The starting design was a 68-residue minibinder with three helices, set against a glycoside hydrolase from Nocardioides.

Target sequence: MAQRKRFGNRAVSVARSRAGSAYRYGGTGPRAFDCSGLTQWVYKKLGKRLPRTSDAQAGAVRRVKHPRRGDLVFFHNGGNVYHVGIYAGRHQLWHASRPGTPVQKARIWSNSVFYGRVR

Starting binder sequence: SEERRRRARKEIRKVFKNLVGFNYYNGDITKKQAKKMLKIHEKFMKENPKVDKPPEGEGNKILEKVAQ

The predicted pose of the binder on its target:
Amino acid sequence: MAQRKRFGNRAVSVARSRAGSAYRYGGTGPRAFDCSGLTQWVYKKLGKRLPRTSDAQAGAVRRVKHPRRGDLVFFHNGGNVYHVGIYAGRHQLWHASRPGTPVQKARIWSNSVFYGRVR
Amino acid sequence: SEERRRRARKEIRKVFKNLVGFNYYNGDITKKQAKKMLKIHEKFMKENPKVDKPPEGEGNKILEKVAQ
């Protein structure tokens, strides 16, 4: 429990270290990211490998009902994943969303989400 | 190799689809605009068969083109 909390807090801290980075279609860091490129980069810094795309990441993590800091947040329509970020607590996430918007913390704006924990 | 290029090109398409999905489901573009973005991107991919990384700024250009 305590060790797991510390790991998740580290993931959030690594994500926060990228605040202000540009969104780039296809970006995997360290200076620019797309949504799944950010999550992949963050977990790579922590010694974990995630697949490149958001839906592949959804298949690579353990689904959890109650998110903790550092868990992945998957946005979907009818189960089709279209966006991913890192849960920051208090119904917020760190994400790389779209061109012209920097990597930032934001409220989770949709009810069509599910959460996964990196193994 | 040709296999790695094929895989990379599949990933490029999926990542672009995620960008389109984000803009569509957030209400930034219409369904018609989303379909147009996907068509423009697929045309680009077909016209550039050796591309295995997204060109810098191409996603932004396509998004801006359909939003006008």

All structures and outcomes described here came from a structure prediction model rather than from measurement, and real binding may differ.

Helix 1 supplied most of the interface. Its Glu11 and Lys14 lay along the target's stretch from Arg52 to Asp55, Val15 and Phe16 rested on target Tyr25, and Asn18 hydrogen-bonded to target Ser54. Further along, binder Leu19 and Phe22 met the target loop around Arg98, while the binder's own Tyr25 reached target Asn77 and Tyr82. Outside this helix, binder Asp28 formed a salt bridge with target Arg98, binder His41 and Pro54 helped surround target Tyr25, and Asn60 and Leu63 of helix 3 leaned on target Pro99.

Each design below carried a single binder substitution and was compared with the reference, meaning the best design up to that point.

## Design 1: Tyr25 to Thr

Changing binder Tyr25 to Thr, at the end of helix 1, was predicted to be deleterious. The tyrosine had lain against target Asn77 and Tyr82 and hydrogen-bonded to Asn77, whereas threonine touched only Tyr82. Nearby, binder Phe22 exchanged target His95 for Tyr82. Threonine also has a hydroxyl, but it was probably too short to make the same bond.

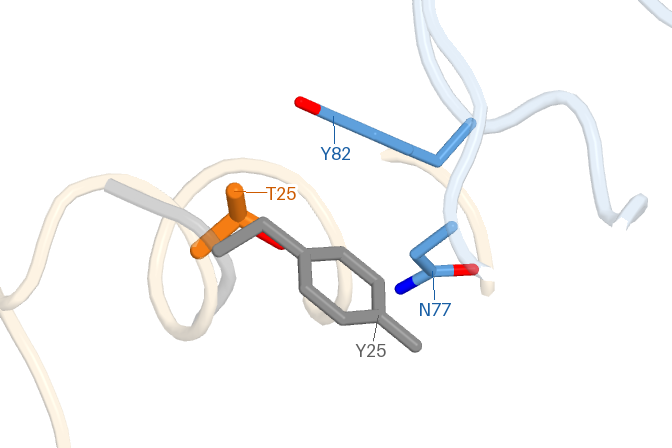
Binder Tyr25 to Thr, with the old side chain in gray, the new one in orange, and target Asn77 and Tyr82 in blue. Only one of the repeated predictions is pictured each time, with dashes for its possible hydrogen bonds; the text goes by what most predictions agree on, which may be fewer bonds.

## Design 2: Lys14 to His

Lys14 to His in helix 1 was predicted to be neutral, and the reference stayed as it was. Histidine kept the contact with target Thr53 but gave up both the packing and the salt bridge with target Asp55. That ion pair apparently contributed little, as often happens when water competes for the charges.

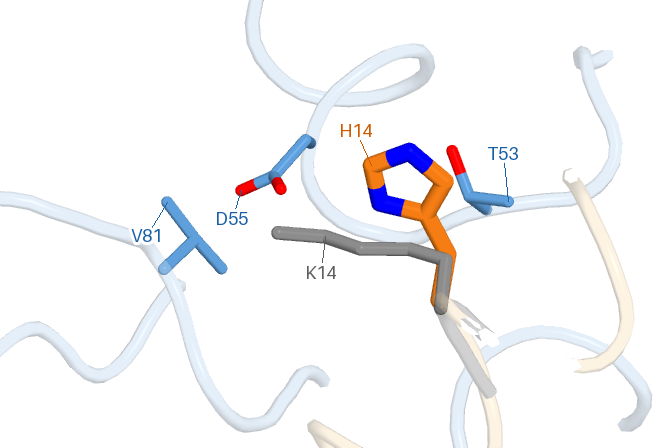
Binder Lys14 to His, with target Thr53, Asp55 and Val81.

## Design 3: Pro54 to Val

In the loop before helix 3, Pro54 to Val was predicted to be deleterious. Both residues sat against target Tyr25 and Gly26, so the contacts did not explain the loss. Proline restricts the backbone and may have held the loop in a shape that suited this surface.

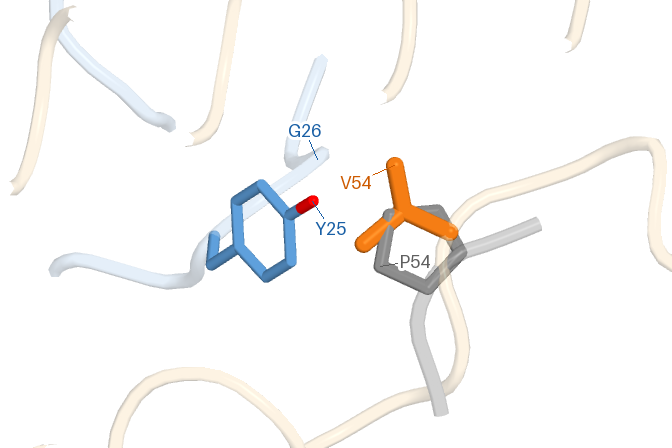
Binder Pro54 to Val beside target Tyr25 and Gly26.

## Design 4: Val15 to Trp

The prediction for Val15 to Trp was strongly deleterious. Valine had fitted between helix 1 and target Tyr25 and Asp34, but with tryptophan the binder could not be placed reliably on the target. The large double ring may have exceeded the available room, although there was no dependable structure to confirm a clash.

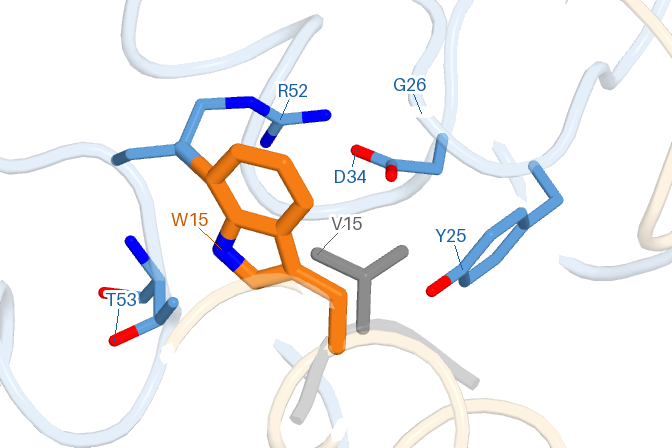
Binder Val15 to Trp, with target Tyr25, Gly26, Asp34, Arg52 and Thr53.

## Design 5: Phe22 to Gly

Phe22 to Gly was predicted to be strongly deleterious. From helix 1, the phenyl ring had reached target His83, His95, Ser97, Arg98 and Trp109, and without it the modelled binding arrangement became uncertain. Glycine removes all side-chain packing and also tends to destabilize a helix, so either effect could have contributed.

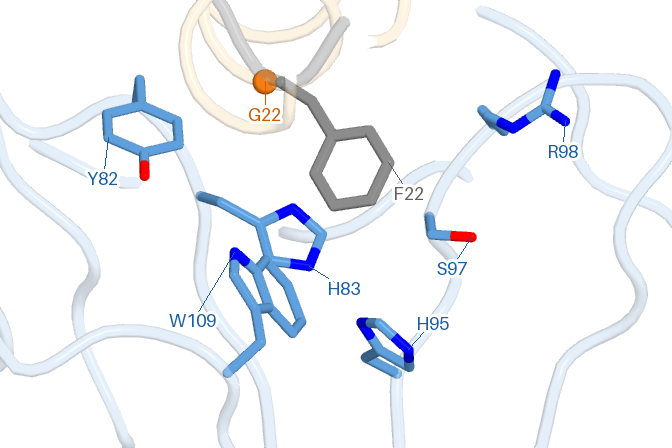
Binder Phe22 to Gly among target Tyr82, His83, His95, Ser97, Arg98 and Trp109.

## Design 6: Asn60 to Met

On helix 3, Asn60 to Met was predicted to be neutral and was not kept. Methionine rested on target Pro99 as asparagine had, and a salt bridge appeared between binder Glu56 and target Arg24. Neither the more hydrophobic side chain nor the added ion pair brought an evident advantage.

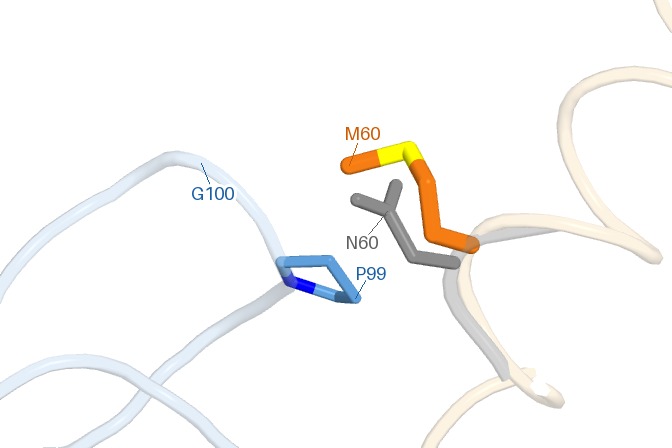
Binder Asn60 to Met near target Pro99 and Gly100.

## Design 7: Tyr25 to Ile

A deleterious effect was predicted for binder Tyr25 to Ile. Isoleucine preserved the packing with target Asn77 and Tyr82 but could not hydrogen-bond to Asn77. Binder Phe22 again traded target His95 for Tyr82, and binder Glu56 paired with target Arg24. Together with the threonine result, this suggested that contact alone was insufficient and that tyrosine's hydrogen bond, its ring, or both mattered.

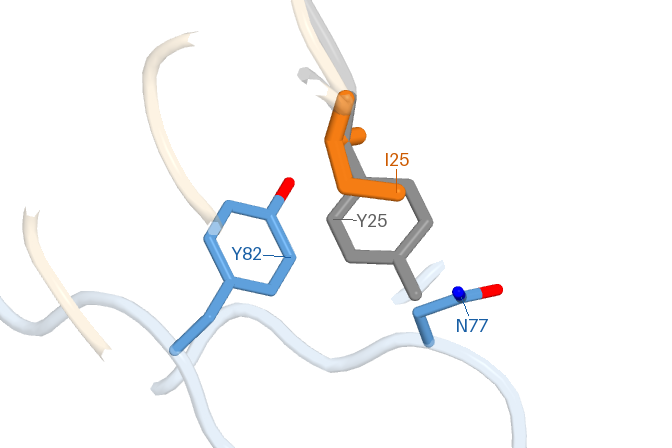
Binder Tyr25 to Ile, with target Asn77 and Tyr82.

## Design 8: Pro54 to Ile

Pro54 to Ile was predicted to be deleterious. Like valine, isoleucine retained the loop's contacts with target Tyr25 and Gly26, leaving no lost partner to account for the result. Two branched hydrophobic residues had now fallen short, which pointed toward proline's ring shape or backbone restraint as the useful property.

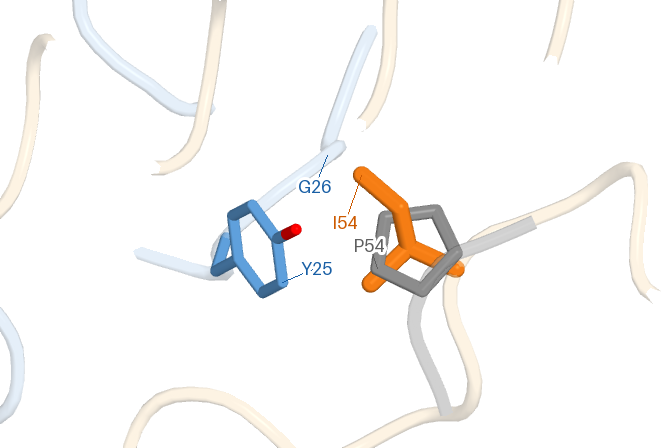
Binder Pro54 to Ile beside target Tyr25 and Gly26.

## Design 9: Leu19 to Trp

Changing Leu19 to Trp in helix 1 was predicted to be severely deleterious. Leucine had nestled among target Tyr23, Arg98 and Pro99, bridging two target loops. The tryptophan design yielded no trustworthy complex, plausibly because a broad, rigid ring could not fit that junction without displacing the helix.

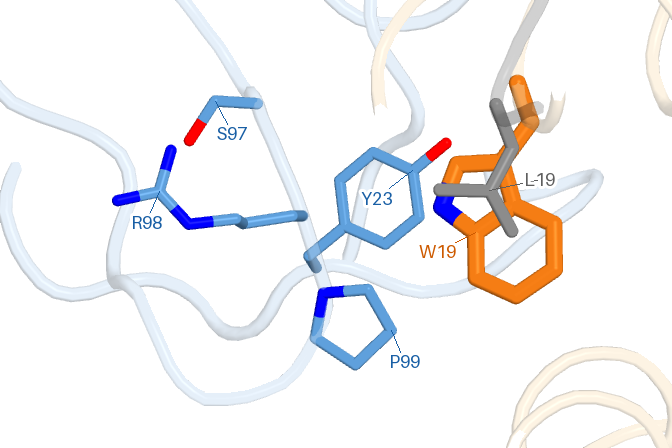
Binder Leu19 to Trp, with target Tyr23, Ser97, Arg98 and Pro99.

## Design 10: Val51 to Leu

The loop substitution Val51 to Leu was predicted to be neutral. Neither side chain made lasting contact with the target, consistent with a conservative change away from the interface. Binder Glu56 came to touch target Arg24 without apparent benefit, and the starting design remained the reference.

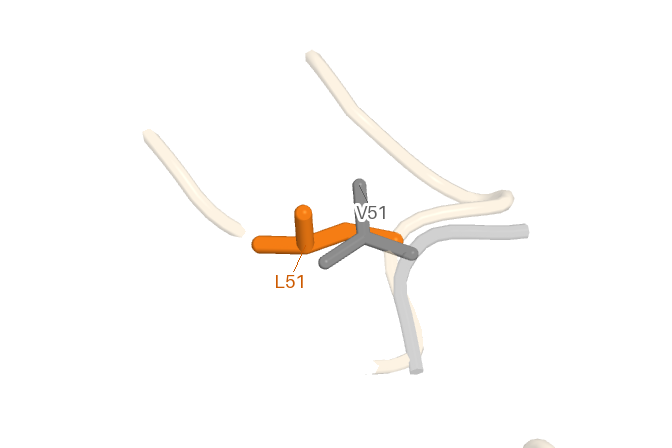
Binder Val51 to Leu, with no target residue near enough to be drawn.

## Design 11: Asn60 to Ile

For Asn60 to Ile, the predicted effect was neutral. Isoleucine maintained the contact with target Pro99, while binder Glu56 and Glu58 gained contacts with target Arg24 and Tyr25, respectively. As with methionine, extra nonpolar surface at this position seemed to add little.

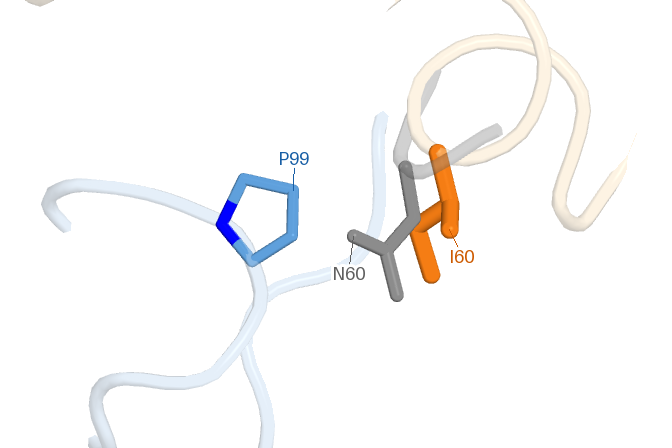
Binder Asn60 to Ile next to target Pro99.

## Design 12: Asn18 to Asp

Asn18 to Asp in helix 1 was predicted to be strongly beneficial, and this design became the reference. Aspartate kept the hydrogen bond to target Ser54 and the packing against Tyr82, and added a contact with target Cys35. A backbone hydrogen bond from binder Ile12 to target Tyr25 was lost.

The two side chains are almost the same size, so charge was the likelier cause. A carboxylate can accept stronger hydrogen bonds than an amide, and it may have suited the polar site around target Cys35 and Ser54. The modest change in contacts did not by itself explain so large a gain.

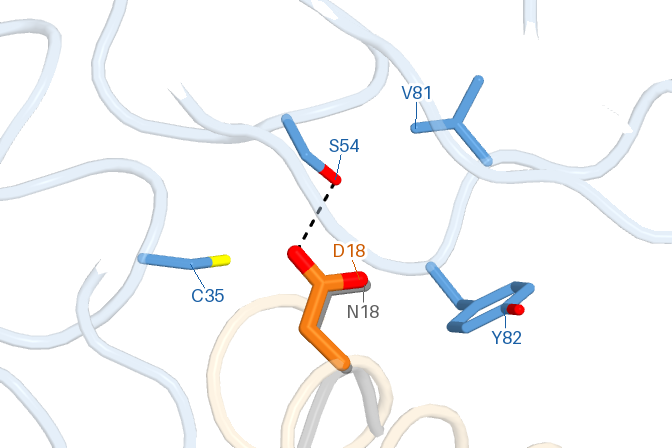
Binder Asn18 to Asp, with target Cys35, Ser54, Val81 and Tyr82.

## Design 13: Glu64 to Lys

Made on the new Asp18 reference, Glu64 to Lys was predicted to be neutral. This helix 3 position had no consistent target partner with either residue, which probably explained why even a reversal of charge was tolerated.

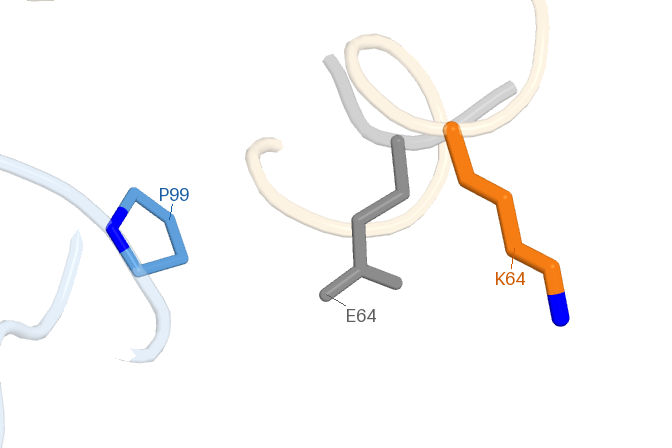
Binder Glu64 to Lys, shown with target Pro99.

## Design 14: Asn60 to Val

The model predicted Asn60 to Val to be neutral. Valine took over asparagine's contact with target Pro99 and added nothing else. Methionine, isoleucine and valine had all behaved alike, suggesting that this contact was undemanding about side-chain size and shape.

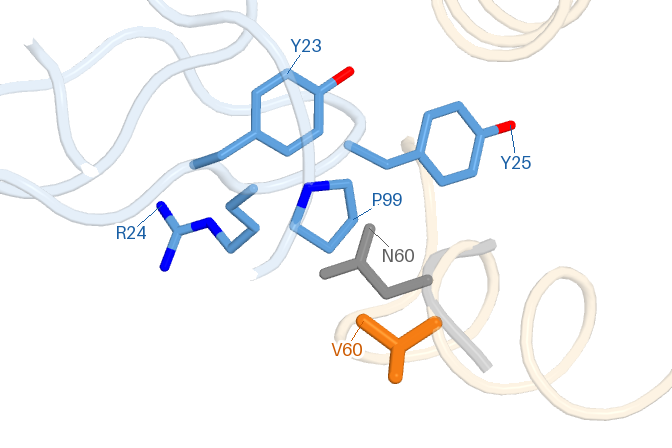
Binder Asn60 to Val, with target Tyr23, Arg24, Tyr25 and Pro99.

## Design 15: Val15 to Phe

Val15 to Phe was predicted to be neutral, so valine stayed. The ring remained on target Tyr25, lost Asp34, and extended to target Gly26, Arg52 and Thr53. The site could evidently hold a single aromatic ring, though the wider contact earned nothing. The contrast with tryptophan might have reflected a size limit, but that substitution had been made before binder Asp18 was present.

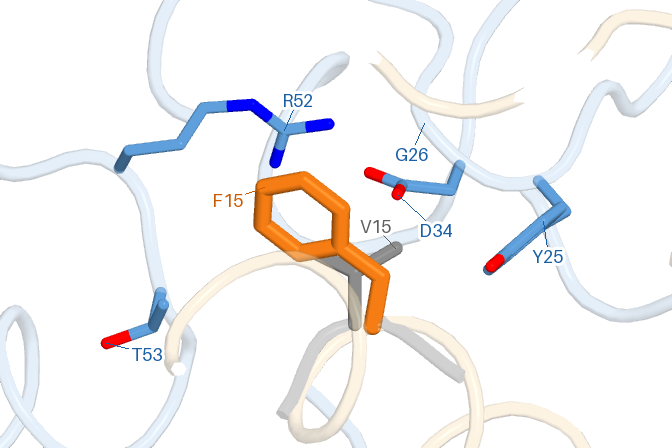
Binder Val15 to Phe among target Tyr25, Gly26, Asp34, Arg52 and Thr53.

## Design 16: Asn23 to Leu

Toward the end of helix 1, Asn23 to Leu was predicted to be beneficial, and it joined Asp18 in the reference. Asparagine had only grazed target Arg98, whereas leucine settled against it. Arginine offers a nonpolar stalk as well as a charged tip, so leucine could plausibly cover part of it while binder Asp28 kept its salt bridge. Leucine's greater preference for helices may also have helped.

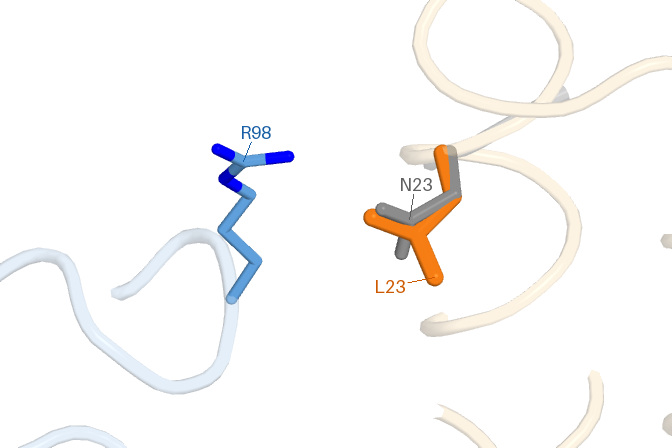
Binder Asn23 to Leu beside target Arg98.

## Design 17: Val15 to Ile

A neutral outcome was predicted for Val15 to Ile, which was not carried forward. Isoleucine stayed on target Tyr25 and swapped target Asp34 for Arg52. Elsewhere, binder Asp28 gained packing with target Arg98, and binder Pro55 with target Tyr25. All the tolerated residues at position 15 touched that tyrosine, while their other partners seemed interchangeable.

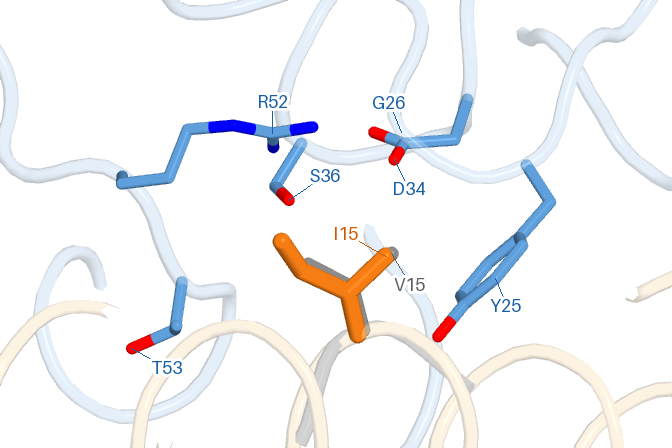
Binder Val15 to Ile, with target Tyr25, Gly26, Asp34, Ser36, Arg52 and Thr53.

## Design 18: Asp18 to Phe

Asp18 to Phe was predicted to be strongly deleterious. Aspartate had sat against target Cys35 and Tyr82 while bonding to Ser54, and with phenylalanine the model found no convincing placement for the binder. The substitution removed charge and hydrogen bonding while adding bulk, consistent with a site that preferred a small polar group.

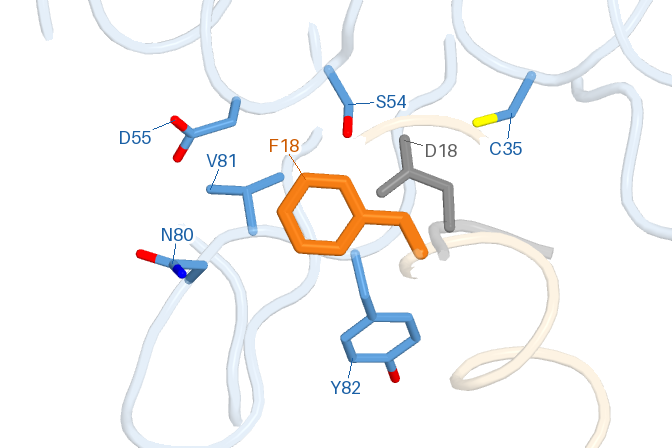
Binder Asp18 to Phe, with target Cys35, Ser54, Asp55, Asn80, Val81 and Tyr82.

## Design 19: Asn60 to Glu

Changing Asn60 to Glu was predicted to be beneficial, and the substitution was kept. Glutamate still lay against target Pro99 and also hydrogen-bonded to the backbone of target Tyr25. Binder His41 lost its packing against that tyrosine but retained its hydrogen bond. Glutamate's advantage probably came from combining reach with a hydrogen-bond acceptor, since neither the shorter asparagine nor the hydrophobic replacements had made this bond.

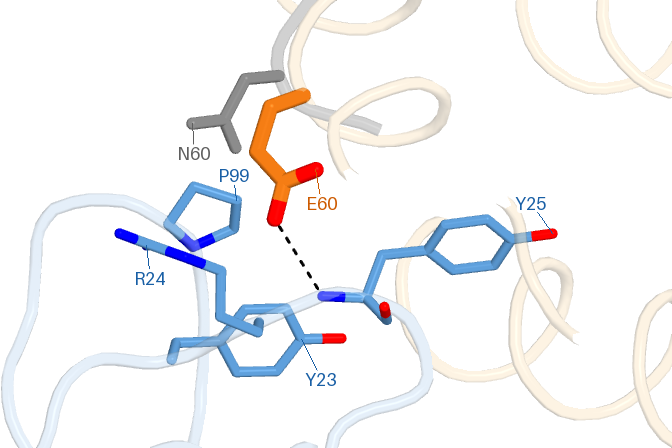
Binder Asn60 to Glu, with target Tyr23, Arg24, Tyr25 and Pro99.

## The final design

Design 19 was the best overall, combining Asn18 to Asp, Asn23 to Leu and Asn60 to Glu. Together these were predicted to be strongly beneficial relative to the start, and the interface was modelled with confidence.

Final binder sequence: SEERRRRARKEIRKVFKDLVGFLYYNGDITKKQAKKMLKIHEKFMKENPKVDKPPEGEGEKILEKVAQ

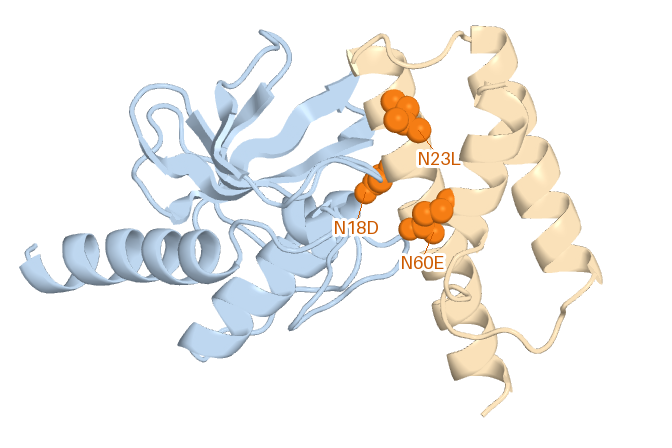
The whole final complex, with the target in pale blue, the binder in pale orange, and side chains that differ from the start as orange spheres.

## What this target wanted from a binder

The predictions favored an interface carried by binder positions 18, 19 and 22 on helix 1. These did best with a small acidic aspartate beside target Cys35 and Ser54, a leucine between target Tyr23 and Pro99, and a phenylalanine against target His83, Ser97 and Arg98, respectively. Around that core, the preferred binder residues were a hydrophobic Leu23 on target Arg98, Tyr25 bonding to target Asn77, Pro54 against target Tyr25 and Gly26, and Glu60 reaching the backbone of target Tyr25. Binder position 15 accepted valine, isoleucine or phenylalanine, and the single substitutions tried at 14, 51 and 64 made little difference.

The predictions weighed most heavily against tryptophan at binder positions 15 or 19, phenylalanine at 18 and glycine at 22. They also disfavored branched replacements for binder Tyr25 and Pro54. Added contacts at the edge of the interface often changed nothing, whereas the favored substitutions kept their position's existing target partners and added an interaction suited to the local chemistry.